The target is a bacterial peptidase.

Target sequence: MKSFRHKRLERFFATGNKRGIQAKHADRLRLILGRLNAAATPRDLGLPGLDLHELQGTRKGTWAVKVSGNWRIAFSFADKEAEHVDYEDYH

Starting antibody Fv, numbered sequentially along each chain: VH: EVQLVQSGAEVKKPGESLRISCKGSGYNFIKSWIEWVRQMPGKGLEWMGDIYPNSSWKTYSPSFQGHVTISADKSISTAYLQWSSLKASDTAMYYCARYGRKRSRYFIYWGQGTLVTVSS VL: DIVMTQTPLSLPVTPGEPASISCKSSQSLLLVLFNMSTVTWYLQKPGQSPQLLIYWGSNRFSGVPDRFSGSGSGTDFTLKISRVEAEDVGVYYCQNQFKSPPTFGQGTKLEIK

All structures and binding outcomes here come from computation, and none was measured.

## Step 1

Heavy-chain W57Y was combined with light-chain L31V/K99R. W57 in CDR-H2 had rested against target P42 and F77, L31 in CDR-L1 against target R35 and L47, and K99 in CDR-L3 had only grazed target R35, A38 and D44.

Under these substitutions, predicted binding was better, and the variant became the parent. Y57 and V31 kept their predecessors' partners, while R99 hydrogen-bonded to the backbone of target A38 and A39 and lay against A40. Arginine's extra hydrogen-bond donors probably suited this backbone, though the step did not isolate its effect.

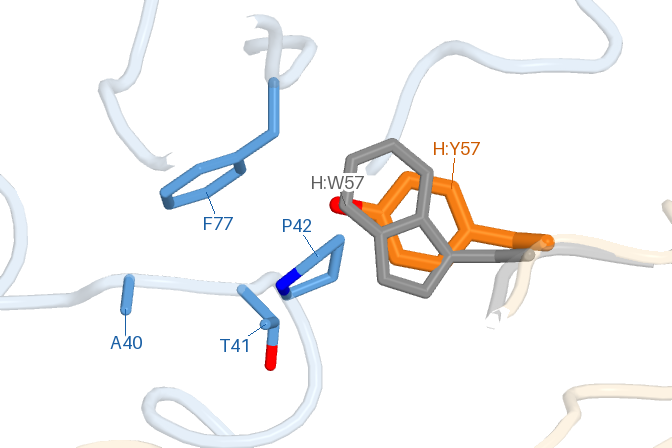
Heavy-chain W57Y near target T41, P42 and F77, with the old side chain gray, the new one orange and target residues blue. Dashes in these pictures mark polar contacts in a single prediction; a bond that most other predictions lack is treated as absent in the text.

## Step 2

Light-chain R99N replaced the arginine that reached target A38, A39 and A40.

It left the antibody a weaker predicted binder, and the parent stood. N99 hydrogen-bonded to target R35 instead, and was probably too short to reach the backbone of the alanine stretch.

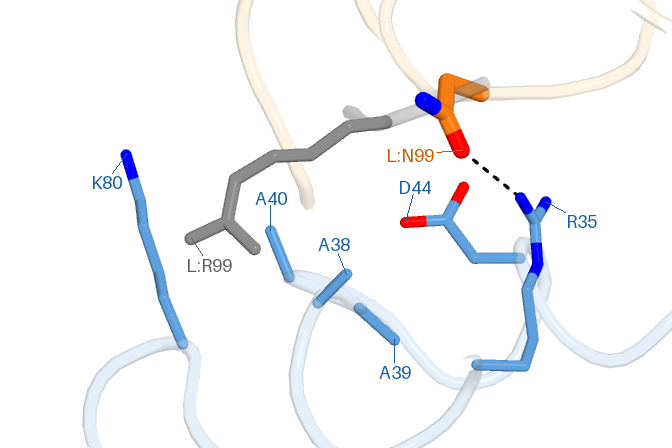
Light-chain R99N near target R35, A38, A39 and A40.

## Step 3

Heavy-chain Y52Q/Y57W accompanied light-chain R99N. Y52 in CDR-H2 had lain against target E54 and W63, Y57 against target P42 and F77, and R99 along target A38 to A40.

When these entered the parent, predicted binding declined sharply, and they were dropped. Q52 merely brushed target E54, and N99 again lost the backbone bonds, although W57 kept its partners and added a hydrogen bond to target T41. The fall exceeded that of R99N alone, plausibly because the Y52 ring no longer covered target W63.

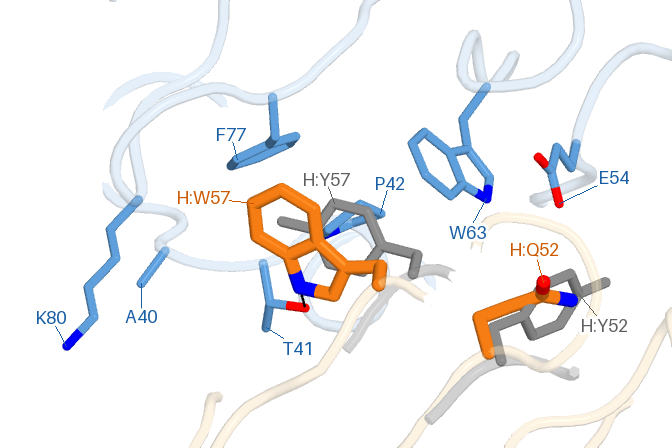
Heavy-chain Y57W and Y52Q near target T41, P42, E54, W63 and F77.

## Step 4

Light-chain M36I/T38Q/Q97S changed CDR-L1 and CDR-L3. M36 had leaned on target P48, T38 had grazed target L47, and Q97 sat at the edge of target R35 and R43.

Under this set, predicted binding was much worse, so the parent was kept. The variant could not be placed reliably on the target, leaving no contacts to explain the loss.

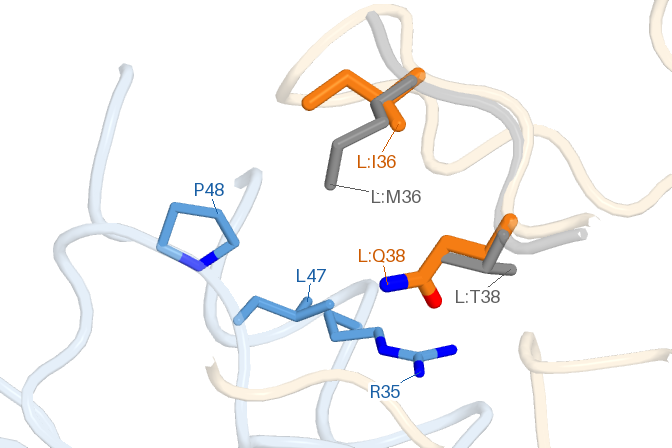
Light-chain M36I and T38Q, laid onto the earlier design's pose, near target R35, L47 and P48.

## Step 5

Heavy-chain Y57W was joined by light-chain L33M/Q97L. Y57 had touched target P42 and F77, L33 in CDR-L1 had met target L31 and L50, and Q97 had skirted target R35 and R43.

The combination left a far weaker predicted binder with no dependable binding geometry, and was discarded. The starting design had accommodated W57, so the light-chain changes seemed the likelier cause.

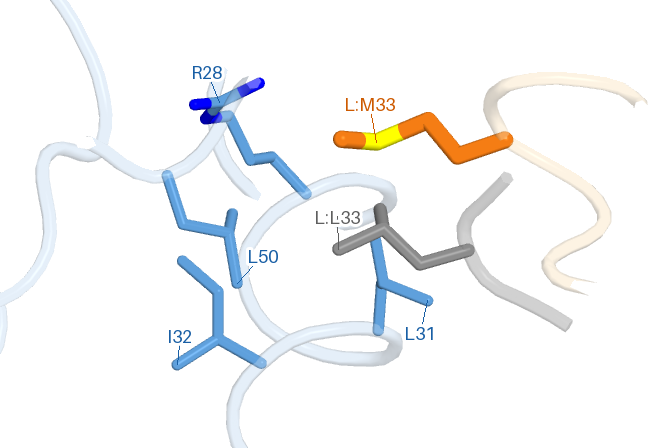
Light-chain L33M near target R28, L31, I32 and L50.

## Step 6

Light-chain Q97D put an acid in place of the glutamine bordering target R35 and R43.

When it was introduced, predicted binding held about steady, and the parent was retained. D97 stayed marginal to both arginines, apparently too distant for a salt bridge.

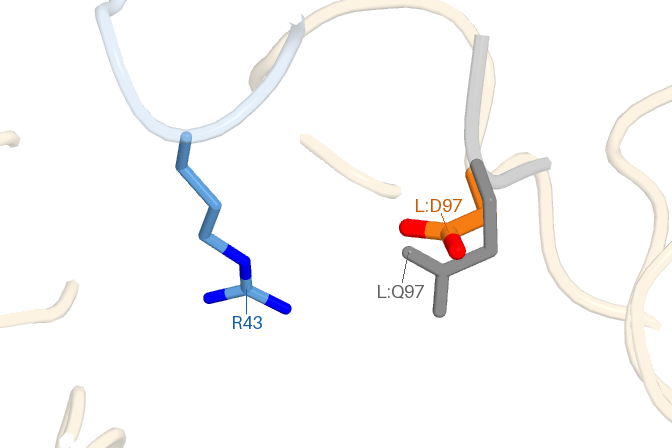
Light-chain Q97D near target R43.

## Step 7

Heavy-chain Y52E came with light-chain L33F/Q97H. Y52 had contacted target E54 and W63, L33 target L31 and L50, and Q97, faintly, target R35 and R43.

Under these changes, predicted binding was far worse, and none was kept. No trustworthy complex emerged. An acid beside target E54 or a bulky ring among the target leucines might have been responsible, but the effects could not be separated.

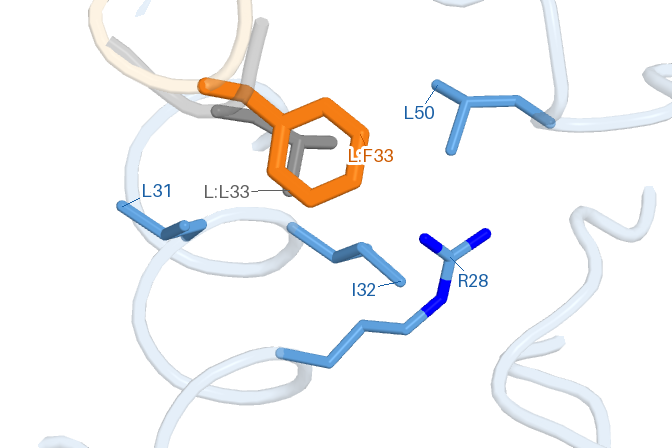
Light-chain L33F near target R28, L31, I32 and L50.

## Step 8

Heavy-chain W33F/Y99S and light-chain F34A shrank three aromatic residues. W33 in CDR-H1 had lain against target R43 and W63. Y99 in CDR-H3 had flanked target R43 and hydrogen-bonded to the G46 backbone, while F34 in CDR-L1 had covered target L47, P48 and L50.

The substitutions left a weaker predicted binder and were not adopted. F33 kept its partners, S99 hydrogen-bonded to target R43 but lost G46, and A34 scarcely reached target L47 and P48. Lost nonpolar surface probably outweighed a new salt bridge between heavy-chain R105 and target D44.

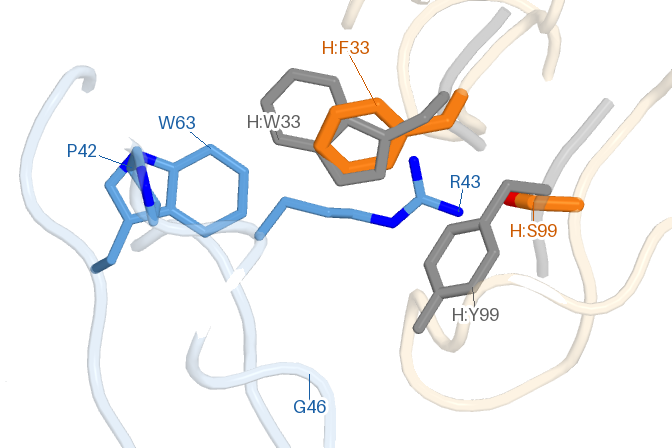
Heavy-chain W33F and Y99S near target P42, R43, G46 and W63.

## Step 9

Heavy-chain E35W/N54A/T59H altered CDR-H1 and CDR-H2. E35 had formed a salt bridge with target R43, N54 had hydrogen-bonded to target E54 and, through its own backbone, K60, and T59 had touched target T41.

When these were introduced, predicted binding declined, and the parent stood. W35 hardly met target R43, A54 retained only the backbone bond, and H59 stayed against target T41. The missing salt bridge was a plausible cost, though it was not tested alone.

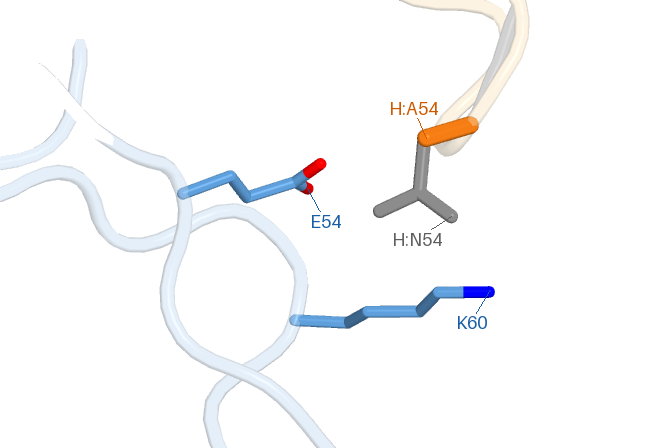
Heavy-chain N54A near target E54 and K60.

## Step 10

Heavy-chain S55H/S104L was paired with light-chain F34Y. S55 in CDR-H2 had hydrogen-bonded to target E54, S104 in CDR-H3 had brushed target P48, and F34 had covered target L47, P48 and L50.

Under this set, predicted binding was worse, and it was rejected. H55 kept its bond and reached target K60 and G61, while L104 settled against target P48. Y34 hydrogen-bonded to target R28 and the G49 backbone but left L47 and L50, and light-chain R99 lost its bond to target A38. The new contacts may have come at the expense of more useful ones.

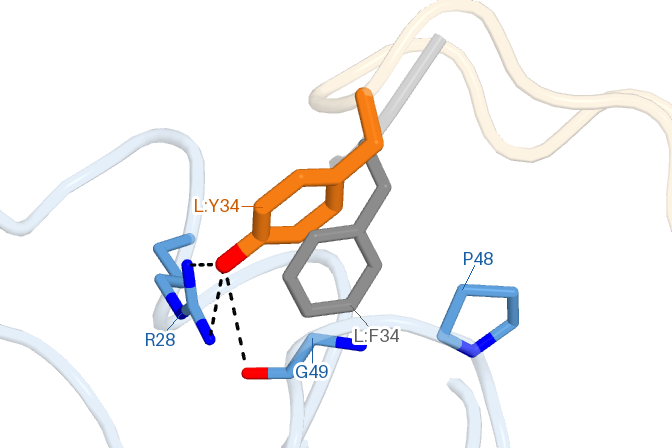
Light-chain F34Y, with the old binder laid onto the new pose, near target R28, P48 and G49.

## Step 11

Heavy-chain N54D/Y99W came with light-chain L33V. N54 had bonded to target E54 and K60, Y99 had engaged target R43 and G46, and L33 had touched target L31 and L50.

They left a weaker predicted binder, so the parent remained. D54 gained a salt bridge with target K60 but sat near the like-charged E54. W99 lost target G46 and only grazed R43, and the shorter V33 lost target L50. Any of these could have contributed.

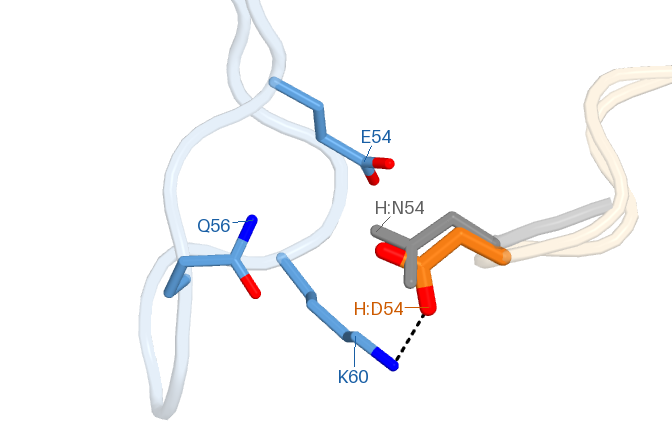
Heavy-chain N54D near target E54, Q56 and K60.

## Step 12

Heavy-chain E35D/N54H/Y57R replaced the residues contacting target R43, target E54 and K60, and target P42 and F77, respectively.

When they entered the parent, predicted binding was essentially unchanged, and they were not carried forward. D35 preserved the salt bridge, but H54 and R57 made only glancing contacts. Heavy-chain W33 gained target L52, and heavy-chain R105 bonded to the target R43 backbone. These gains may have compensated, and neither N54 nor Y57 appeared indispensable.

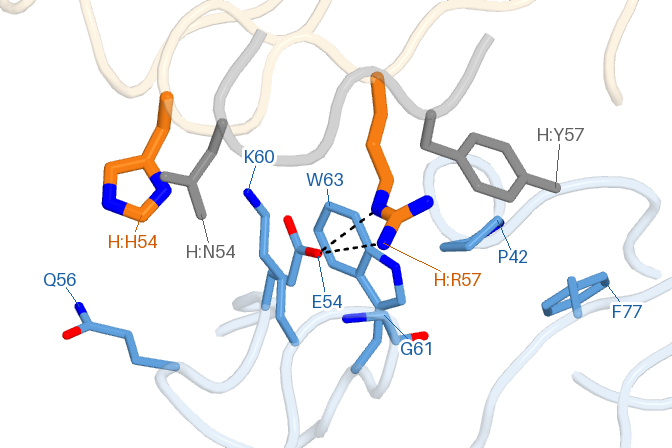
Heavy-chain Y57R and N54H near target P42, E54, Q56, W63 and F77.

## Step 13

Heavy-chain D50N neutralized a CDR-H2 aspartate that, like heavy-chain E35, had formed a salt bridge with target R43.

Under D50N, predicted binding was better, and this became the parent. N50 made little contact, but light-chain Q97 hydrogen-bonded to target R43, and light-chain S100 to target T41 and D44. Perhaps one acid satisfied the arginine, and burying a second cost more than it returned.

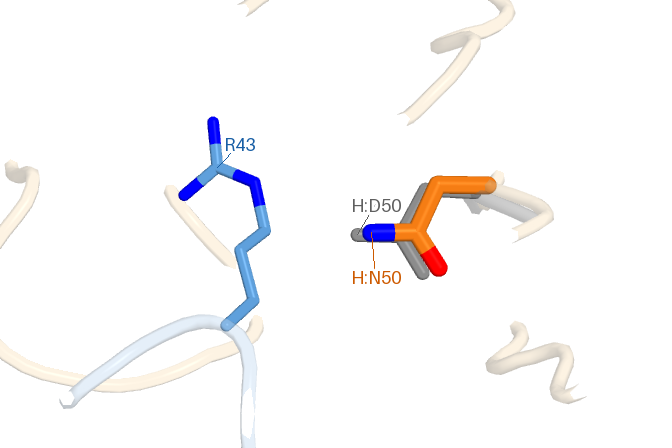
Heavy-chain D50N near target R43.

## Step 14

Heavy-chain G100D changed a CDR-H3 glycine that had no consistent contact with the target.

It left a weaker predicted binder and was dropped. D100 made no lasting contact either, so the interface did not explain the result. The loop may have needed glycine's flexibility or small size.

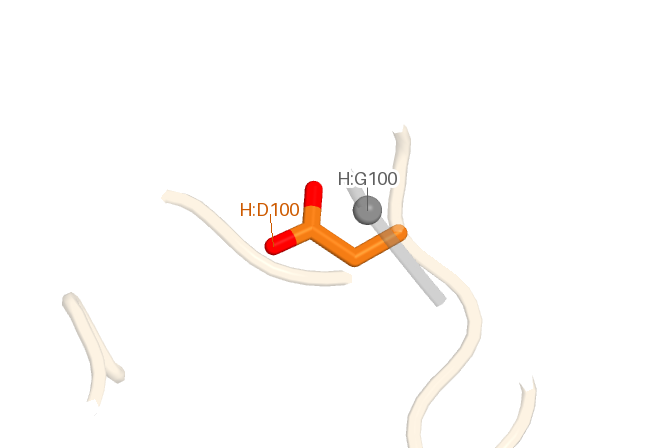
Heavy-chain G100D, with no target residue close enough to be drawn.

## Step 15

Heavy-chain K102N was combined with light-chain L30F/F34M. K102 in CDR-H3 and L30 in CDR-L1 had no regular target partners, whereas F34 had covered target L47, P48 and L50.

When these were introduced, predicted binding improved, giving a new parent. N102 and F30 stayed off the target, and M34 retained target L47 and P48. Heavy-chain Y57 gained target W63, and light-chain L33 gained target I32. Flexible methionine may have let the interface settle more closely, but indirect effects of the other substitutions were equally possible.

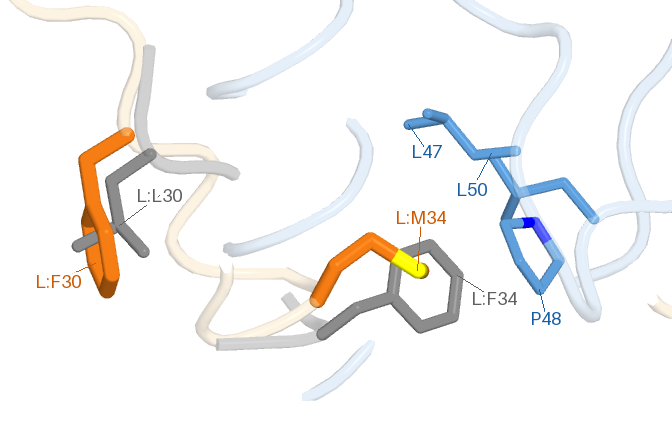
Light-chain F34M and L30F near target L47, P48 and L50.

## Step 16

Light-chain F98W enlarged a CDR-L3 ring that had touched target A38, at a position whose backbone hydrogen-bonded to target R35.

Under F98W, predicted binding was worse, and the parent was kept. W98 preserved both interactions and also pressed against target R35. The contacts offered no clear explanation, though the larger ring may have crowded the site.

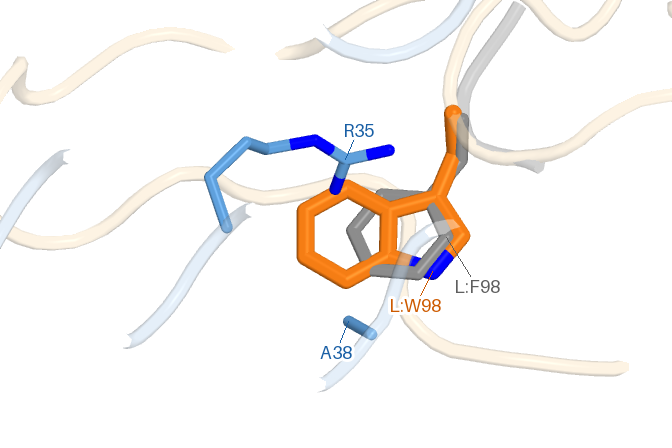
Light-chain F98W near target R35 and A38.

## The resulting design

The best design came from step 15 and carried heavy-chain D50N/W57Y/K102N and light-chain L30F/L31V/F34M/K99R. Its interface was modelled confidently, and its predicted binding was far better than the starting antibody's.

Final sequence: VH: EVQLVQSGAEVKKPGESLRISCKGSGYNFIKSWIEWVRQMPGKGLEWMGNIYPNSSYKTYSPSFQGHVTISADKSISTAYLQWSSLKASDTAMYYCARYGRNRSRYFIYWGQGTLVTVSS VL: DIVMTQTPLSLPVTPGEPASISCKSSQSLFVVLMNMSTVTWYLQKPGQSPQLLIYWGSNRFSGVPDRFSGSGSGTDFTLKISRVEAEDVGVYYCQNQFRSPPTFGQGTKLEIK

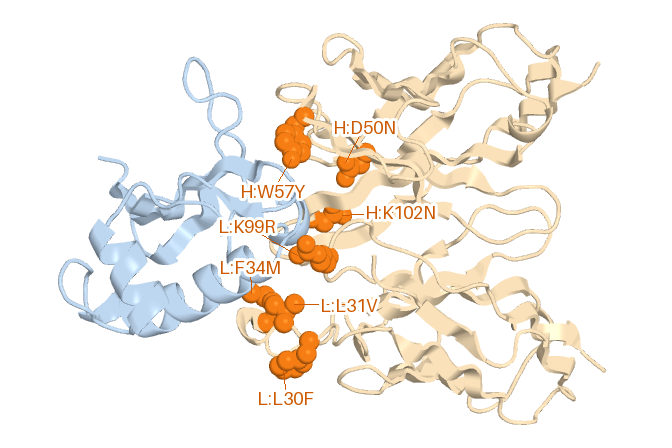
The whole final complex, with the target pale blue, the binder pale orange and side chains that differ from the start as orange spheres.

## What the predictions favored

Around target R43, the predictions favored an acid at heavy-chain 35, neutral asparagine at heavy-chain 50, and the flanking rings of heavy-chain W33 and Y99. In CDR-L3, they favored light-chain R99 for reaching the backbone of target A38 and A39, and phenylalanine over tryptophan at 98, with Q97 and S100 supplying hydrogen bonds along target T41 to D44.

The better designs also kept heavy-chain Y52 against target W63 and nonpolar side chains, light-chain L33 and M34, over target L31, I32, L47, P48 and L50. Support for these positions came only from combined substitutions, and heavy-chain 54 and 57 appeared more tolerant.

The clearest changes to avoid were light-chain R99N and F98W, heavy-chain G100D, and a second acid at heavy-chain 50. Combinations that replaced heavy-chain Y52 or Y99, replaced light-chain L33, or put alanine or tyrosine at light-chain 34 were also predicted to bind less well.